The starting design was an antibody Fv that sat across the helices of an EF-hand domain-containing protein from a Chloroflexota bacterium. Its light chain (LC) covered the helical face, while its heavy chain (HC) gathered mostly around the end of one helix and the following loop.

Target: MSKTFDELMKVLDEKGKIEDEVAKKIIEEHGALSDEEKKQLASAIKMKKALTESKDDADKKDDGEVGMDDYLAALSVMDSDDASEEDKKKAKEAIEKFESQ

Starting design: VH: DVQLQESGPSLVKPSQTLSLTCSVTGDSVRNNGWSWIRKFPGNRLEYMGYVNRRGKTYYNPSLKSRISITRDTSKNQYYLDLNSVTTEDTATYYCANNMLYYWGQGTLVTVSA VL: DIVLTQSPATLSVTPGNSVSLSCRASQSILKNLHWYQQKSHESPRLLIKYAYMRASGIPSRFRGRGRGTRFRLSINSVETEDFGMYFCQQAYQLPFTFGGGTKLEIK

Folding the sequences together gives this model.
């Protein structure tokens, strides 16, 4: 696992969520996540959200931006056997928007 | 540091409700999520369910309508109720945080006539 | 439910030697696997998070690896306090499930 992944997992484990600015800083400093690392992080965030270990589990964006939580959730949808084609379409759109920001 | 302590009866008769309390120190019950796990004779562990910090619950489908997990934030406690028990519910019961990082010491509950 | 199969059921080792314990999942769980130690009359103690991350206070002789369906816990130079039960647990989906355990005992 890369340094980027280790740092992001540490933040998730300690804080219960990964703030967008923290994620962008870590990625800029240590490089991009691999596809495997993205899937793993998305899975961990999804489980953490279900367990509600953080006080605030909402990503409140009022400007149409896609945050890290939404991006990783979308990656999880793309890997789901149970997701509808409509859900996968929306997930793909979110992935593309986040990656273009 | 977070500490968890189970309490409740050690013997329950079949068809009764098993009721356990987990007392939490070092953290507020309201601020986190909390789970129950049990260990049967023969070392089989079973995840029972949780209550999260928003009060939402999850229950293992194997326990479906028999299980209830609740909390009392003023007492800093959360609870397990398991209805209609049988001898197959004999186990050591553990409380834990939702990540399963911190566990109580466990309490053995025997279900016997 | 995701079934976790641990092997061997019992592992006998002389202190100072190294061992490796296996956990196999019935489907891919990525790296969402935790390892626990449980000694007699104690509660489970978290050793490894997410297949590889040592929990706070866990000695470096404990190392985890694996992904997908195959995972291992290694204990380098086993010490007398390491004897007991070891369980794997998947955190990929609810309900969480546990392996049947490996008993580590003195040879």
């Amino acid at each position: 696992m890369s340094k980027t992944f280790d740092e992001l997992m540490k933040v998730l484990d300690e804080k219960g969520k990964i703030e967008d600015e923290v994620a962008k800083k870590i990625i800029e400093e240590h490089g991009a996540l691999s596809d495997e690392e993205k899937k793993q992080l998305a899975s961990a965030i999804k489980m953490k959200k279900a367990l509600t270990e953080s006080k605030d589990d909402a990503d409140k964006k009022d400007d149409g931006e896609v945050g890290m939580d939404d991006y990783l959730a979308a990656l999880s949808v793309m890997d789901s056997d149970d997701a509808s084609e409509e859900d996968k379409k929306k997930a793909k759109e979110a992935i593309e928007k986040f990656e273009s920001q | 540091d977070v500490q968890l302590q189970e309490s409740g009866p050690s013997l329950v008769k079949p068809s009764q409700t098993l009721s356990l309390t987990c007392s939490v120190t070092g953290d507020s019950v309201r601020n986190n999520g909390w789970s129950w796990i049990r260990k049967f004779p023969g070392n089989r562990l079973e995840y029972m369910g949780y209550v999260n910090r928003r009060g939402k619950t999850y229950y293992n489908p194997s326990l479906k309508s028999r299980i209830s997990i609740t909390r009392d934030t003023s007492k800093n406690q959360y609870y397990l109720d398991l209805n209609s028990v049988t001898t197959e519910d004999t186990a050591t019961y553990y409380c834990a945080n939702n990540m399963l990082y911190y566990w109580g010491q466990g309490t053995l509950v025997t279900v016997s006539a | 439910d995701i079934v976790l199969t641990q092997s061997p059921a019992t592992l006998s080792v002389t202190p100072g030697n190294s061992v490796s314990l296996s956990c196999r999942a019935s489907q891919s769980i990525l790296k969402n696997l935790h390892w626990y130690q449980q000694k007699s009359h104690e509660s489970p103690r978290l050793l490894i998070k997410y297949a590889y991350m040592r929990a706070s206070g866990i000695p470096s002789r404990f190392r985890g690896r694996g992904r997908g369906t195959r995972f291992r816990l290694s204990i380098n130079s086993v010490e007398t306090e390491d004897f007991g039960m070891y369980f794997c647990q998947q955190a990929y989906q609810l309900p969480f499930t546990f392996g049947g355990g490996t008993k580590l005992e003195i040879k």

All structures and binding effects described here were computed, not measured. Numbering is sequential along each chain, and residues without HC or LC belong to the target.

HC Tyr50, HC Asn98 and LC Phe96 surrounded Leu51, and the second LC loop lay over Met1, Phe5 and Met9. LC Asn32 hydrogen-bonded to Gln40 and Ser43, while LC Lys49 and LC Arg67 formed salt bridges with Asp13 and Glu36, respectively. Each round began from the best design so far, the template.

Round 1 put tryptophan in place of HC Asn31, which had no steady target contact, and tyrosine in place of LC Gln93, which grazed Met47. According to the structural model, the pair increased binding, and both entered the template. The tryptophan found no lasting partner and the tyrosine still only grazed Met47, so the contacts neither explained the gain nor assigned it to either change.

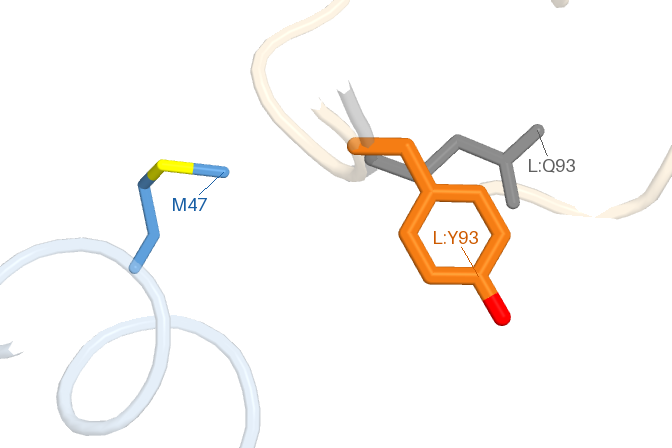
Tyrosine (orange) in place of LC Gln93 (gray), with the target's Met47 in blue. Dashes in these pictures mark polar contacts in a single prediction; a bond that most other predictions lack is treated as absent in the text.

Round 2 combined tyrosine in place of HC Arg54, which had a salt bridge to Asp57, with threonine in place of LC Tyr92, which brushed Ser43 and Met47. Once these were introduced, the predicted binding became neither tighter nor weaker, and the template stood. The new tyrosine lay against Glu53 and Ser54, HC Lys56 reached Glu53, and the threonine stayed peripheral. Added packing may have offset the lost salt bridge.

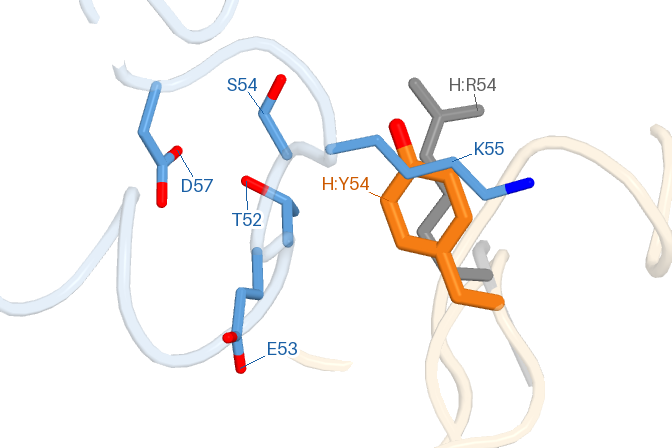
Tyrosine in place of HC Arg54, beside the target's Glu53, Ser54 and Asp57.

Round 3 tried methionine in place of HC Asn52, a second-loop residue resting against Thr52. Built from the template, this variant was modelled as the weaker binder and was dropped. Methionine touched Leu51, Thr52 and Glu53, but HC Tyr50 lost its hydrogen bond to the Ala50 backbone and LC Leu94 left Met47. The extra contact apparently came at its neighbours' expense.

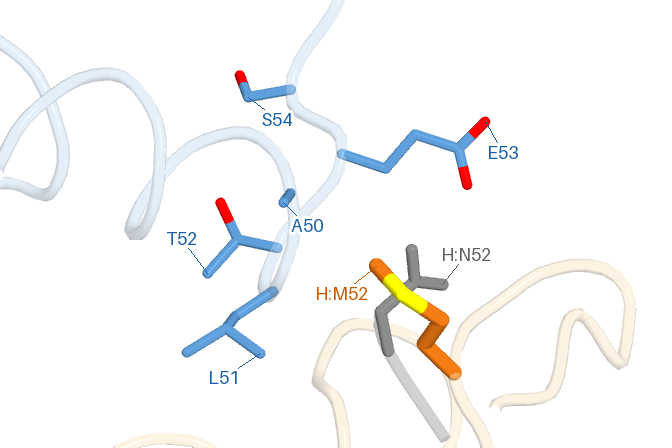
Methionine in place of HC Asn52, with target residues Ala50 through Ser54.

Round 4 placed isoleucine in place of HC Asn98, in the third loop, where the amide had touched Leu51 and hydrogen-bonded to its backbone. Our calculations indicated that this favored complex formation, and it was carried forward. Isoleucine kept the Leu51 contact and HC Met99 joined it, while HC Asn52 and HC Arg54 gained hydrogen bonds to the backbones of Leu51 and Thr52, respectively. The leucine probably suited a more hydrophobic surround, with other residues satisfying the backbone.

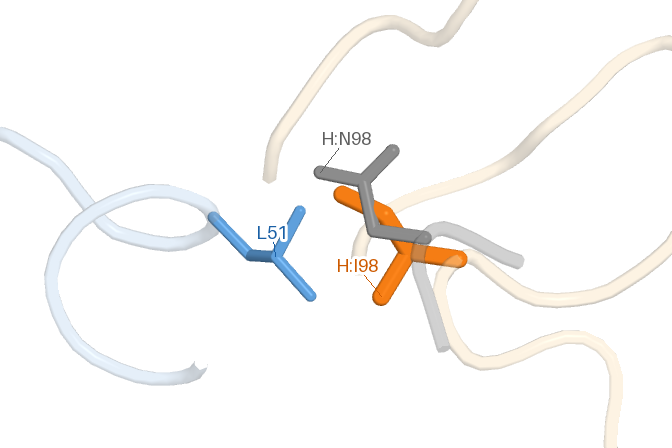
Isoleucine in place of HC Asn98, next to the target's Leu51.

Round 5 tested lysine in place of HC Asn52, now bonded to the Leu51 backbone. Given this change, the model expected essentially unaltered binding, so asparagine stayed. Lysine leaned on Leu51 and hydrogen-bonded to the Ala50 backbone, although HC Arg54 lost its bond to Thr52. One donor at the helix end seemed able to substitute for another.

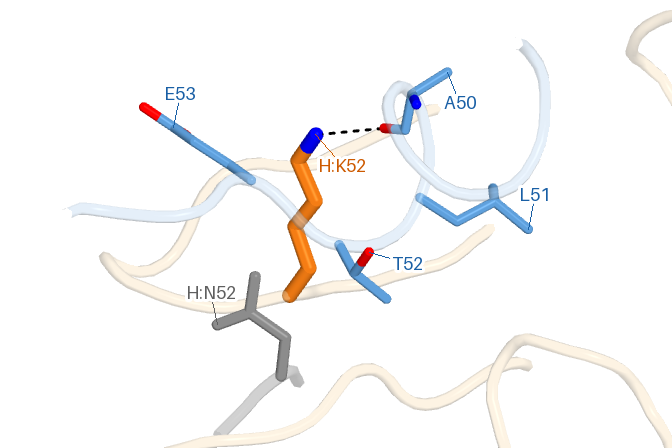
Lysine in place of HC Asn52, with target residues Ala50 through Glu53.

Round 6 paired valine in place of HC Asn52, that same partner of the Leu51 backbone, with lysine in place of LC Tyr92, at the edge of Ser43 and Met47. According to the structural model, binding decreased sharply, and neither was kept. Valine touched Leu51 and Glu53, but HC Tyr50 and HC Arg54 lost their bonds to the target backbone, and HC Met99 left Leu51. Because the lysine remained marginal, valine's nonpolar side chain was the likelier cause, though it was not tested alone.

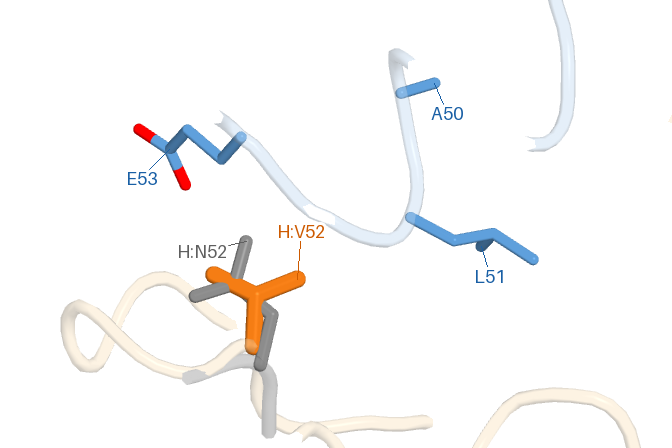
Valine in place of HC Asn52, with the earlier binder overlaid on the new pose, near the target's Ala50, Leu51 and Glu53.

Round 7 put aspartate in place of HC Tyr50, which lay against Leu51 and hydrogen-bonded to the Ala50 backbone. With aspartate introduced, the antibody became a far weaker binder in the prediction, and the change was discarded. Aspartate still touched Leu51, but the Ala50 bond vanished, as did the bonds from HC Asn52 and HC Arg54 and the packing of HC Ile98. New contacts by HC Met99 and LC Leu94 evidently did not compensate. A short carboxylate was probably a poor match for a leucine and the carbonyls of a helix end.

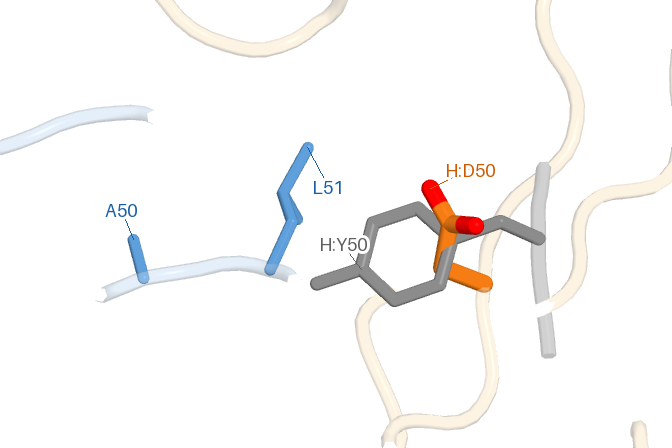
Aspartate in place of HC Tyr50, beside the target's Ala50 and Leu51.

Round 8 returned to the Leu51 backbone contact, with arginine in place of HC Asn52. The variant made from the template was computed to be the weaker binder and was set aside. Arginine stretched along Leu51, Thr52 and Glu53 and bonded to the Glu53 backbone. The pose shifted, HC Arg54 lost contacts with Thr52 and Ser54, and LC Leu94 left Met47. Since lysine had been tolerated, the trouble was probably bulk and bond placement more than charge.

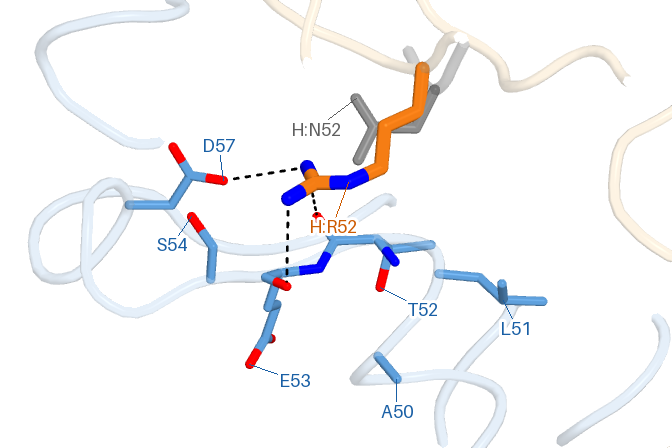
Arginine in place of HC Asn52, with the earlier binder overlaid, near target residues Ala50 through Ser54 and Asp57.

Round 9 tried asparagine in place of LC Tyr92, the third-loop residue skimming Ser43 and Met47. Our calculations indicated that this was about neutral toward complex formation, and the template was retained. Asparagine made equally slight contact. Elsewhere, HC Arg54 traded its Thr52 bond for contact with Glu53, and LC Leu30 reached Lys39. The ring seemed to contribute little here.

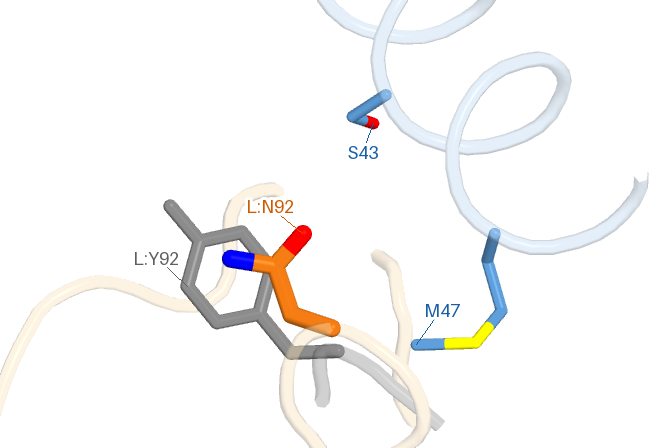
Asparagine in place of LC Tyr92, with the target's Ser43 and Met47.

Round 10 put isoleucine in place of LC Tyr52, which covered Met1 and Phe5 and hydrogen-bonded to Asp6. Given isoleucine, the model expected diminished binding, so tyrosine stayed. Only the Met1 contact survived. The shorter side chain presumably lacked both the reach for Phe5 and the hydroxyl for Asp6.

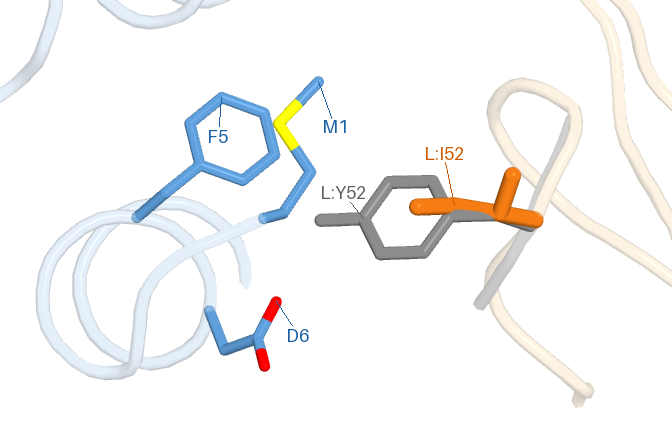
Isoleucine in place of LC Tyr52, with the target's Met1, Phe5 and Asp6.

Round 11 introduced methionine in place of LC Lys31, a first-loop residue that touched Met1 and Gln40 and bonded to Gln40 through its own backbone. According to the structural model, this increased binding, and it joined the template. Methionine preserved those contacts and added Phe5, while LC Leu30 gained Lys39, LC Tyr50 gained Asp13 and LC Met53 gained Lys10. A flexible, uncharged chain likely fitted this hydrophobic patch better than lysine did.

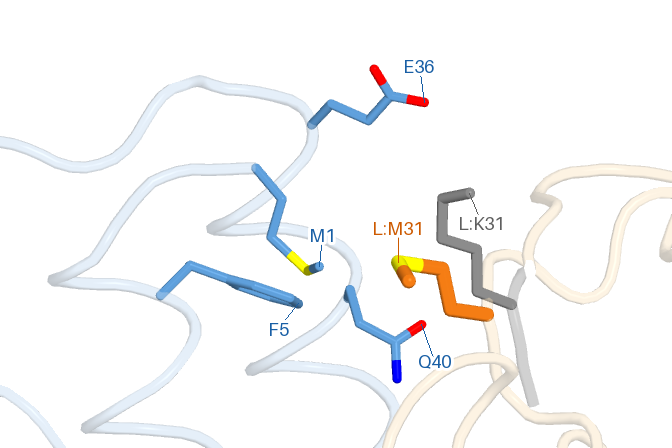
Methionine in place of LC Lys31, among the target's Met1, Phe5, Glu36 and Gln40.

Round 12 tested leucine in place of LC Ala91, which scarcely reached Met47. With leucine introduced, the modelled complex became neither tighter nor weaker, and alanine was kept. The larger side chain engaged Met47 no better, and LC Tyr50 lost Asp13. The added bulk apparently found nothing useful to fill.

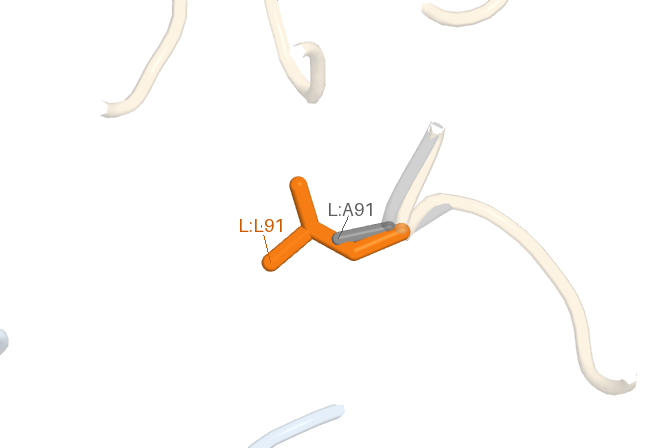
Leucine in place of LC Ala91, with the earlier binder overlaid and no target residue close enough to draw.

Round 13 put leucine in place of LC Met31, which sat against Met1, Phe5 and Gln40. Built from the template, this variant was predicted to be the weaker binder, so methionine remained. Leucine kept the same partners and the backbone bond, but LC Leu30 lost Lys39 and LC Met53 lost Asp13. The direct contacts did not explain the drop; perhaps the branched chain seated its neighbours less well.

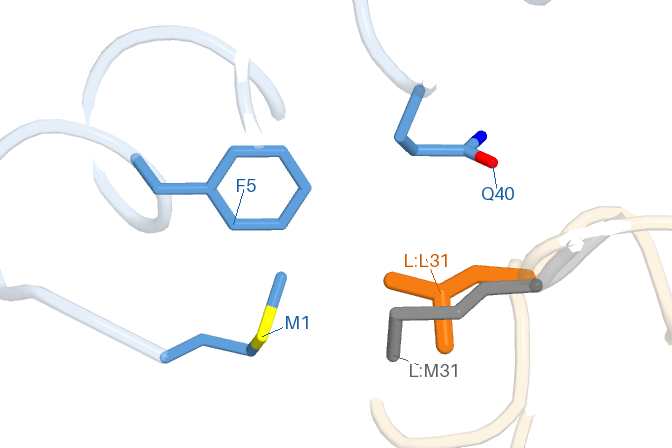
Leucine in place of LC Met31, with the earlier binder overlaid, near the target's Met1, Phe5 and Gln40.

Round 14 tried lysine in place of HC Arg53, which by then only grazed Thr52. Our calculations indicated a roughly neutral effect on complex formation, and the template stood. Lysine settled against Thr52, while LC Met53 lost Asp13. Either basic side chain seemed acceptable at this edge.

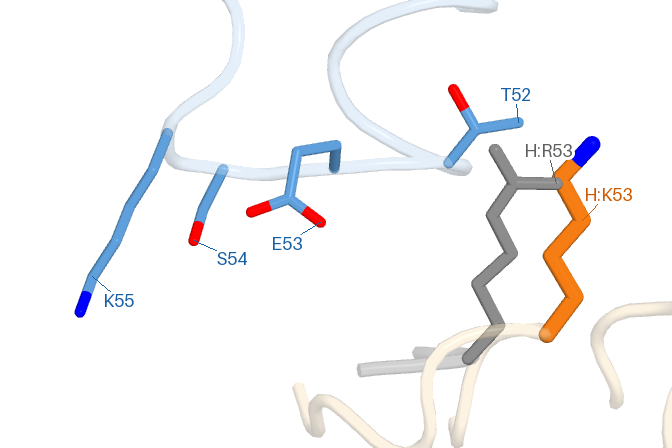
Lysine in place of HC Arg53, with target residues Thr52 through Lys55.

Round 15 put arginine in place of HC Ile98, which rested on Leu51. Given arginine, the model expected greatly diminished binding, and isoleucine was retained. Arginine touched Lys48, Leu51 and Thr52 but brought its positive charge close to that of Lys48, and LC Tyr50 lost Asp13. Repulsion, together with a charge beside the leucine, probably outweighed the broader contact.

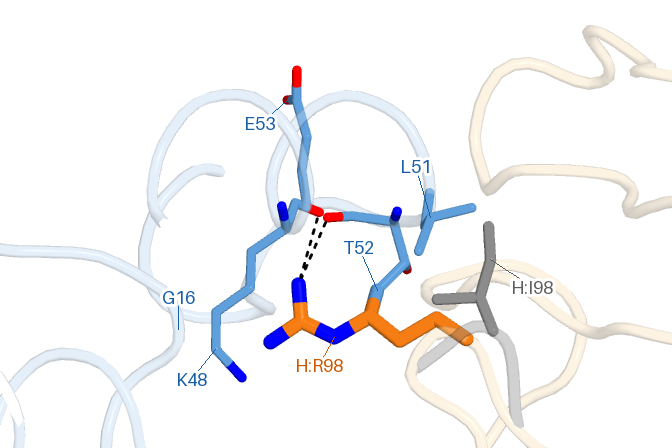
Arginine in place of HC Ile98, with the earlier binder overlaid, near the target's Lys48, Leu51 and Thr52.

The best design overall was the template from round 11, carrying HC Trp31, HC Ile98, LC Met31 and LC Tyr93. It was predicted to bind far better than the start, with a confidently modelled interface.

Final design: VH: DVQLQESGPSLVKPSQTLSLTCSVTGDSVRWNGWSWIRKFPGNRLEYMGYVNRRGKTYYNPSLKSRISITRDTSKNQYYLDLNSVTTEDTATYYCANIMLYYWGQGTLVTVSA VL: DIVLTQSPATLSVTPGNSVSLSCRASQSILMNLHWYQQKSHESPRLLIKYAYMRASGIPSRFRGRGRGTRFRLSINSVETEDFGMYFCQQAYYLPFTFGGGTKLEIK

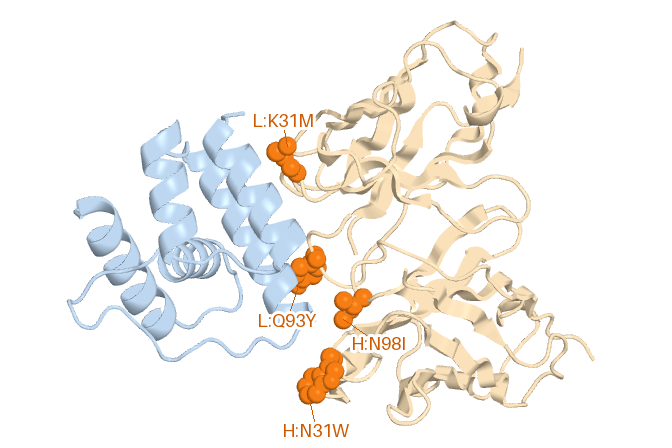
The whole final complex, with the target pale blue, the binder pale orange and the changed side chains as orange spheres.

Taken together, the predictions favored a binder that held two hydrophobic sites on this target. Around Leu51, they preferred the ring and hydroxyl of HC Tyr50 and the nonpolar HC Ile98, supported by HC Met99 and LC Phe96. HC position 52 did best with a donor able to reach the Ala50 or Leu51 backbone, either asparagine or lysine. At Met1 and Phe5, they favored the flexible LC Met31 and the aromatic LC Tyr52, which also bonded to Asp6. Polar contacts from HC Tyr101 and LC Lys49 to Asp13, LC Asn32 to Gln40 and Ser43, and LC Arg67 to Glu36 persisted but were never tested, and HC Trp31 and LC Tyr93 were assessed only as a pair. The predictions argued against aspartate at HC 50, nonpolar residues or arginine at HC 52, positive charge at HC 98 near Lys48, and branched aliphatic replacements for LC Met31 or LC Tyr52.